The binder covered a surface of endoribonuclease L-PSP made of a helical stretch and its neighbouring loops, with a largely nonpolar centre and several acidic side chains around the rim.

Target sequence: MAVTLVNPSGLPEVDVYRQVSVATGSKLIHVAGQVAWDADGKTIGEGDLTAQVEQCYLNVGTALAGVGASFADVVKLTVHVVDWTPDRMPELLEGIARASAKLGTTPIAPASLFGTAALDVPEHLVEVEATAVLD

Starting minibinder, 87 residues: SGKELRENEERLDFLTRFLKFLVGQMPEDAHRYFRLYLEARERGDAAEQERYLALIVEEAPDEQTRRIVANLAANMVRYVRAIARLR

Co-folded model of the target and the binder:
């Protein structure tokens, strides 16, 4: 396994992600930030944060699969949400849960979450970027 | 279908993991209700799962936590019901 996930002592255990990833491998993979669009660039789930989160994660999965990787190889996720408030956490988590079921794996890599004022266009509510390592 | 059942179980499992984290920061009665929820889930008892999720919501220590937990629980209830229907 190229990637080891670690919860060091002194940090909380949160079952939906790990605190640290340690990876060794010959290939470093960067996935461009994924927005909620289909293969033709058409917005999916306009006005629906949950649907857009789901689509962003599926798009990351598609990008990874295109280079022979999967979420098992991801060492870091970063999630950007327009106008984030903590009250939106259930919408975010539901989107991730929907994507995980379709992908057949739970994305538990270390993750960062940021609120932002805007993304590339007003219709896009969330953007997800990933870094992965393969052997 | 077996695939549909598995997908709903995986979604419920993911949300349950986050609820566990939130419960860990709540009063002791929430911890008890969460254990009872897990026992009901293991038995496939949908009504008891919903009952204990509602009791966990009532234990939230402040209004923001209550809103987050209530919305999470509502999403979980939809999967509890879907799983019961598929079995």
């Amino acid at each position: 396994m190229a990637v080891t996930l670690v919860n060091p002592s002194g940090l909380p255990e949160v079952d939906v992600y790990r605190q640290v990833s340690v990876a060794t491998g010959s290939k470093l993979i960067h996935v461009a930030g994924q927005v909620a669009w289909d293969a033709d660039g058409k917005t999916i789930g306009e006005g629906d944060l949950t649907a857009q989160v789901e689509q962003c994660y599926l798009n990351v999965g598609t990008a990874l699969a295109g280079v022979g990787a999967s979420f098992a190889d991801v060492v870091k996720l970063t999630v950007h949400v327009v106008d984030w408030t903590p009250d939106r956490m259930p919408e975010l988590l539901e989107g991730i849960a929907r994507a995980s079921a379709k992908l057949g794996t739970t994305p538990i890599a270390p993750a960062s979450l940021f609120g932002t004022a805007a993304l590339d266009v007003p219709e896009h509510l969330v953007e997800v970027e990933a870094t992965a390592v393969l052997d | 279908s077996g695939k549909e059942l598995r997908e709903n179980e995986e979604r419920l499992d993911f949300l349950t993991r986050f609820l566990k984290f939130l419960v860990g920061q709540m009063p002791e009665d929430a911890h008890r209700y969460f254990r009872l929820y897990l026992e009901a889930r293991e038995r496939g008892d949908a009504a008891e799962q919903e009952r204990y999720l509602a009791l966990i919501v009532e234990e939230a220590p402040d209004e923001q936590t209550r809103r987050i937990v209530a919305n999470l629980a509502a999403n979980m209830v939809r999967y509890v019901r879907a799983i019961a229907r598929l079995r």

Binder helix 1 lay across target V14, V16, L93, A97 and A101, while helix 4 met target P86, D87, P90 and E94. All structures were predicted, and each substitution's effect was inferred from the computed interface rather than measured. Each candidate was made from and compared with the baseline, the best binder up to that point.

## Candidate 1

E7V, L15A and L72F gave a much poorer predicted binder, which could not be placed reliably on the target. Binder E7 had rested on target A101, L15 had covered target L93 and A97, and L72 had grazed target P90. Shortening L15 plausibly removed useful packing, though the three effects could not be separated.

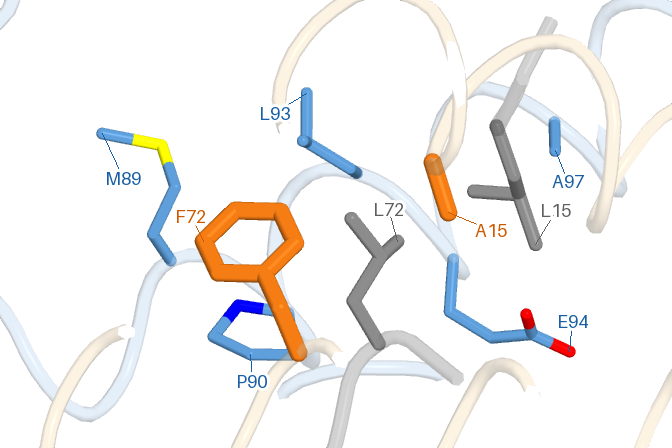
L72F and L15A, with old side chains gray and new ones orange, near target M89, P90, L93, E94 and A97 in blue. These views use one predicted model apiece and draw its polar contacts as dashes; the description keeps to bonds found in a majority of the models.

## Candidate 2

With E10K and R17P, the modelled interface deteriorated, and the binder's placement was uncertain. Binder E10 had only brushed target A101, whereas R17 had lain against target D15. Proline lacks a backbone amide hydrogen and may have disturbed helix 1.

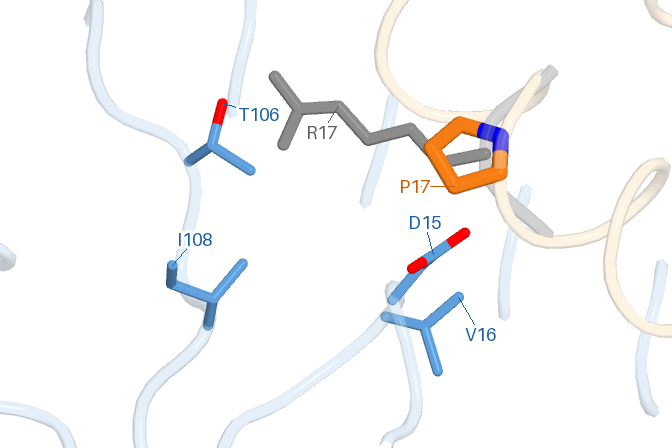
R17P beside target D15 and V16.

## Candidate 3

E7G and L15R made a far poorer predicted binder, with no dependable bound arrangement. Glycine offers no side chain for target A101, and arginine would bring charge to where binder L15 had met nonpolar target L93 and A97. Either could have contributed.

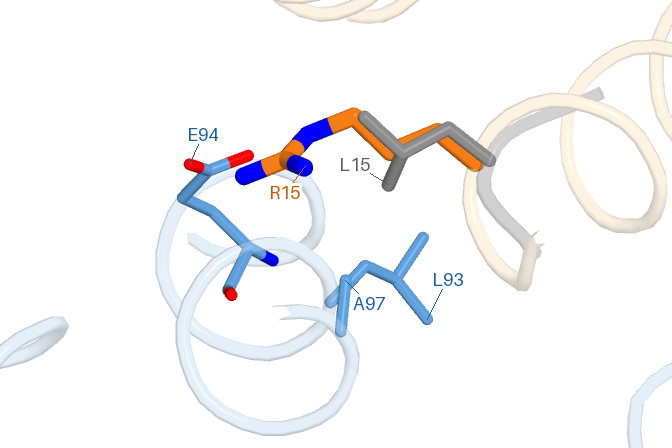
L15R, laid onto the baseline's pose, near target L93, E94 and A97.

## Candidate 4

After K20I and F21P, the modelled interface deteriorated sharply, leaving the new contacts unresolved. Isoleucine could not reproduce the salt bridge from binder K20 to target D15. Proline removed the ring that had covered target V14 and may also have distorted the helix.

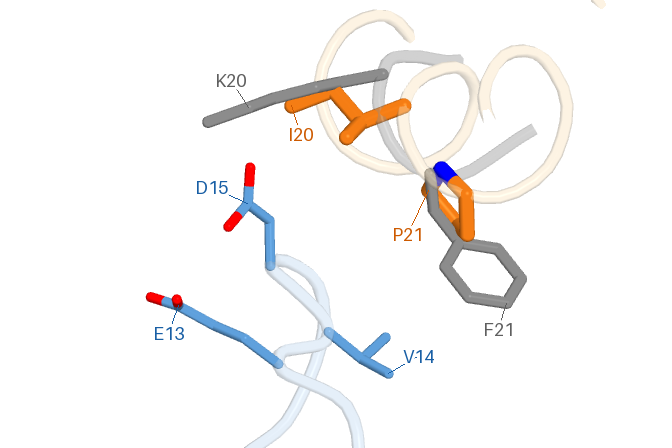
F21P and K20I near target E13, V14 and D15.

## Candidate 5

The variant carrying F14S and K20N was a much poorer predicted binder and found no convincing position. Binder F14 had nestled among target V16, L93, I96, A97 and T106, a patch that small, polar serine probably could not fill. Neutral asparagine also gave up the charge pairing with target D15.

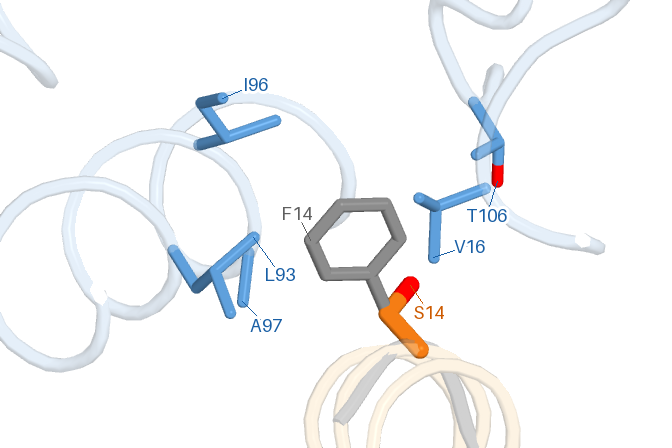
F14S, superimposed on the baseline's pose, among target V16, L93, I96, A97 and T106.

## Candidate 6

R17M with R67I yielded a poorer predicted binder of uncertain orientation. Binder R17 had adjoined target D15, and R67 on helix 4 had formed a salt bridge with target D87. Removing both charges presumably weakened the match to the acidic rim.

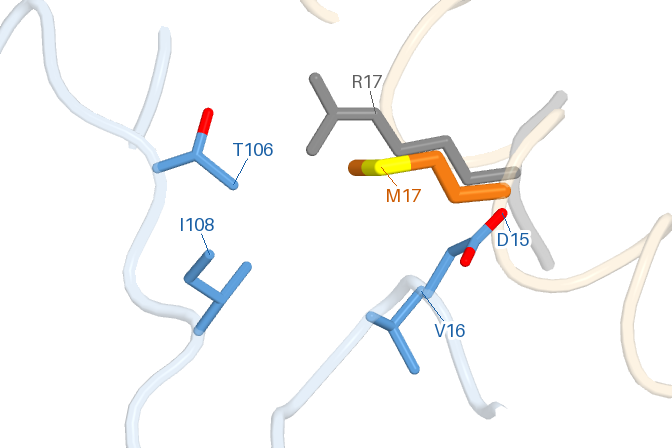
R17M near target D15 and V16.

## Candidate 7

N75I alone greatly improved the modelled interface, and this candidate replaced the starting design as the baseline. On binder helix 4, asparagine had scarcely reached target P90 and E94, but isoleucine packed against both. A helix-compatible hydrocarbon side chain probably suited the proline ring and the glutamate's methylene groups. Elsewhere, binder L15 reached target E94, while binder R17 and N71 gained hydrogen bonds to the backbones of target D15 and D87, respectively.

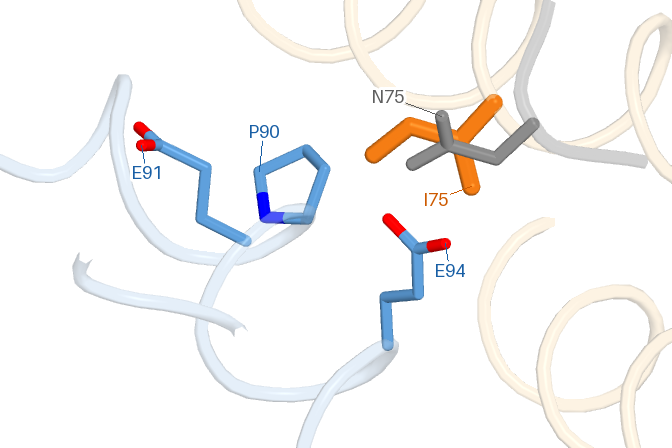
N75I beside target P90, E91 and E94.

## Candidate 8

F14M and N71K produced a poorer predicted binder. Methionine kept contact with target I96 and A97 but lost V16, L93 and T106, and binder R17 parted from target D15. Lysine preserved the contacts of binder N71 and added a salt bridge to target E91, apparently too little to offset the losses along helix 1.

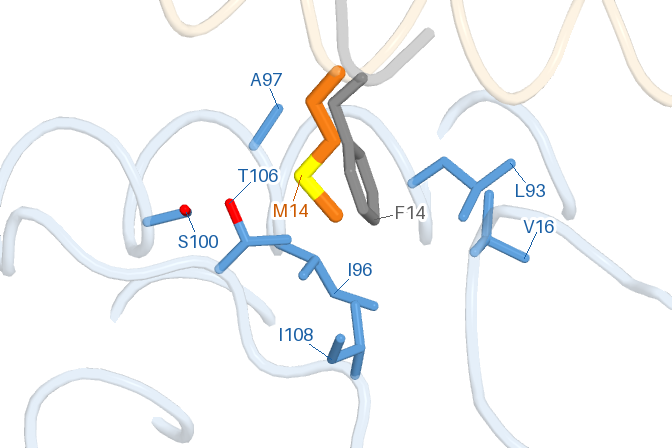
F14M among target V16, L93, I96, A97 and T106.

## Candidate 9

With F14P and R67Q, the modelled interface deteriorated severely. Of the target patch beneath binder F14, proline touched only A97, and glutamine reduced the salt bridge with target D87 to a glancing contact. Binder R17 also lost its hydrogen bond to target D15. Helix strain may have compounded these losses.

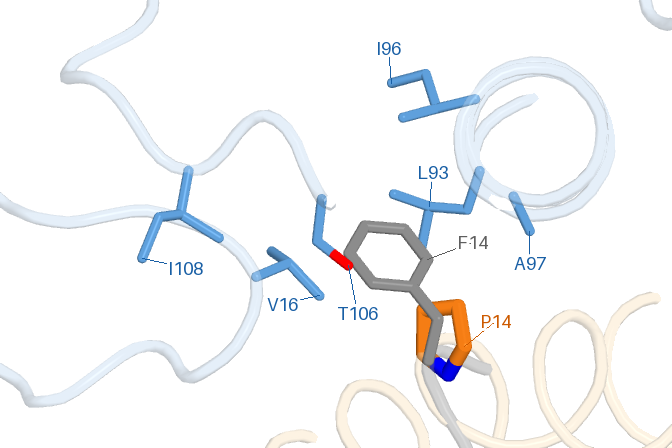
F14P facing target V16, L93, I96 and A97.

## Candidate 10

E10M and Q64R gave a better predicted binder, and both entered the baseline. Where binder E10 had skimmed target A101, methionine settled against target A101 and G104, plausibly extending the nonpolar face of helix 1. Binder R64 only brushed target P86 and D87, although its charge may have helped near the latter. The gain came despite losing the contact of binder L15 with target E94 and the hydrogen bond from binder N71 to target D87.

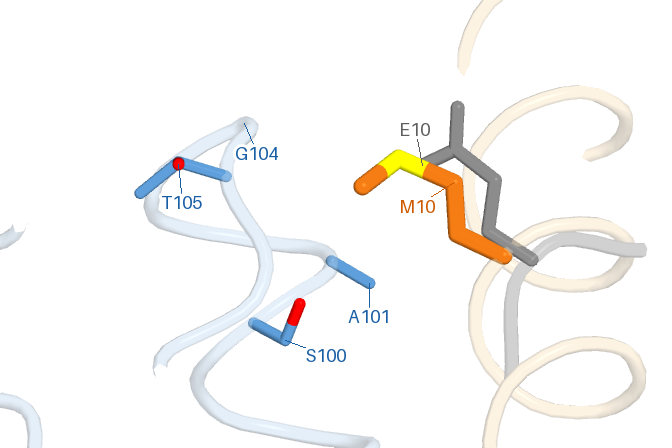
E10M near target S100, A101, G104 and T105.

## Candidate 11

R6E and R17T resulted in a far poorer predicted binder. Threonine touched target D15 and V16 but lacked arginine's hydrogen bond to the D15 backbone. Binder position 6 made no lasting contact in either form. Both substitutions made the binder more negative, which may have mattered against this acidic rim.

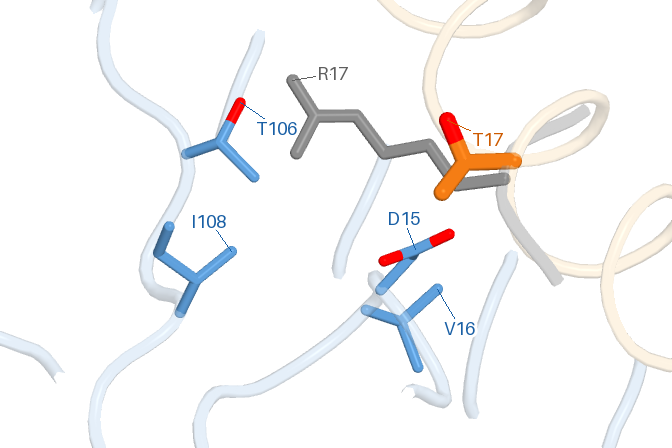
R17T alongside target D15 and V16.

## Candidate 12

F18W left the modelled interface about as good as before and was not retained. The larger ring on helix 1 kept target V16 and L93, exchanging target V14 and M89 for Y17. Binder L15 gained target A97, while binder F14 and R17 lost packing against target V16 and D15, respectively. Gains and losses seemed to cancel.

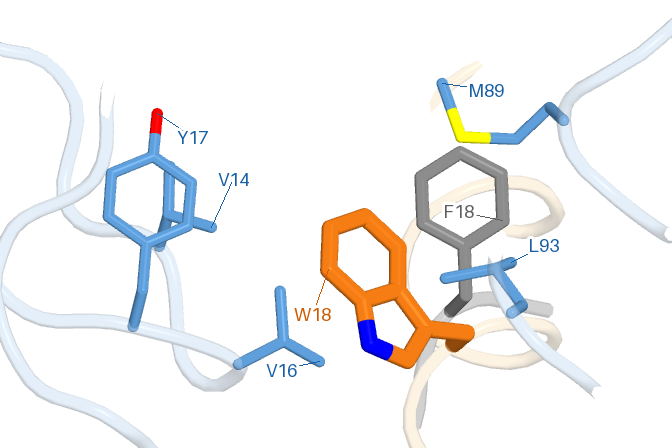
F18W among target V14, V16, Y17, M89 and L93.

## Candidate 13

Under R17D, K20A and R67I, the modelled interface deteriorated greatly. Aspartate replaced a hydrogen bond to target D15 with a nearby like charge, and alanine abandoned the salt bridge to that residue. Isoleucine touched target D87 without pairing with its charge. Together, these changes suggested an electrostatic mismatch.

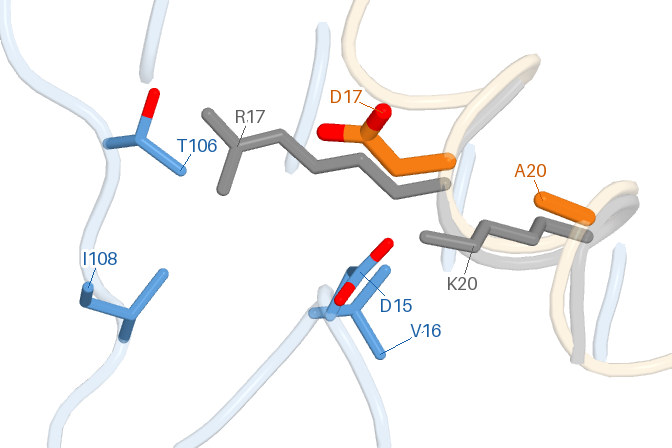
R17D and K20A near target D15 and V16.

## Candidate 14

The combination of F14W, R64K and R67P was a poorer predicted binder. Tryptophan retained the contacts of binder F14 and added a hydrogen bond to the backbone of target L93. However, neither binder K64 nor P67 engaged the target steadily. The lost salt bridge to target D87 and a proline in helix 4 were plausible causes, leaving tryptophan's own effect unknown.

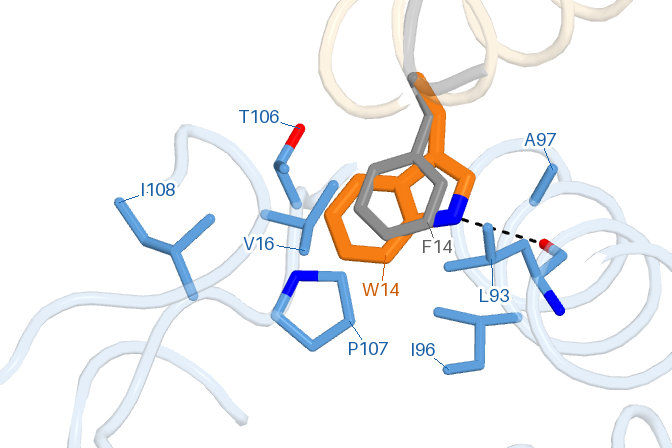
F14W among target V16, L93, I96, A97 and T106.

## Candidate 15

R11I, F18Y and V69S improved the modelled interface, and all were carried forward. Isoleucine met target A97, R98 and A101 as arginine had, tyrosine kept target V14, V16, M89 and L93, and binder position 69 stayed out of steady contact. Binder L15 regained target E94, and binder N71 its hydrogen bond to target D87. Removing a positive charge beside target R98 may have helped, but the contacts did not single out a cause.

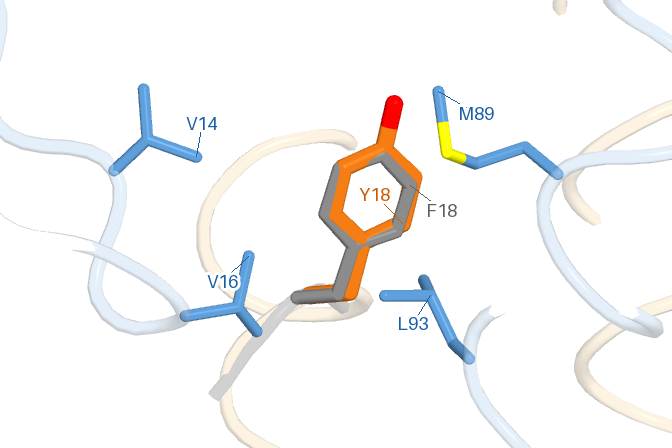
F18Y beside target V14, V16, M89 and L93.

## Candidate 16

I11D, R17H and K20Y made a much poorer predicted binder. Aspartate lost target A101 and brought charge against nonpolar target A97. Histidine still offered target D15 a hydrogen bond, but tyrosine forfeited the salt bridge there, and binder M10 slipped off target G104. Both packing and charge pairing appeared to suffer.

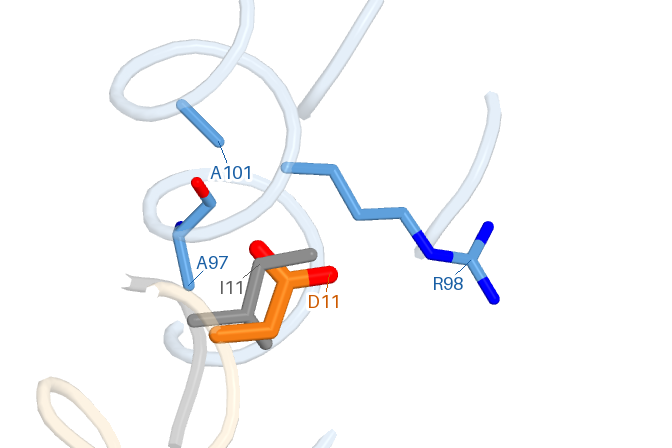
I11D near target A97, R98 and A101.

## What the target favored

Candidate 15 was the best overall and a far better predicted binder than the starting design. It carried E10M, R11I, F18Y, Q64R, V69S and N75I.

Final sequence: SGKELRENEMILDFLTRYLKFLVGQMPEDAHRYFRLYLEARERGDAAEQERYLALIVEEAPDERTRRISANLAAIMVRYVRAIARLR

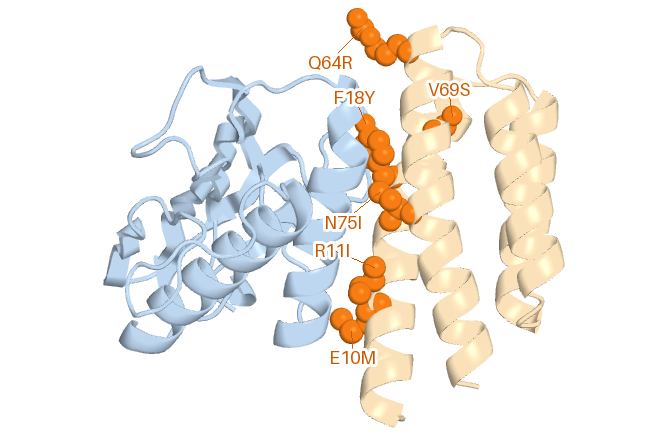
The final complex, with the target pale blue, the binder pale orange and side chains that differ from the start as orange spheres.

The predictions favored a broad nonpolar face on binder helix 1. Aromatic rings at positions 14 and 18 covered the patch around target V16 and L93, flanked by binder L15 and F21, while methionine at 10 and isoleucine at 11 met target A101. On helix 4, isoleucine at 75 against target P90 and E94 was the only substitution shown to help on its own.

Around this centre, the predictions favored positive or hydrogen-bonding partners for the target's acids: binder R17 and K20 at target D15, binder R67 and N71 at target D87, and binder R78 and Y79 at target E94. They disfavored candidates with proline in either contact helix, smaller side chains at binder position 14, alanine or arginine at 15, or loss of the positive residues at 17, 20 and 67. Those cautions all came from combined substitutions, so the cost of each alone remained uncertain.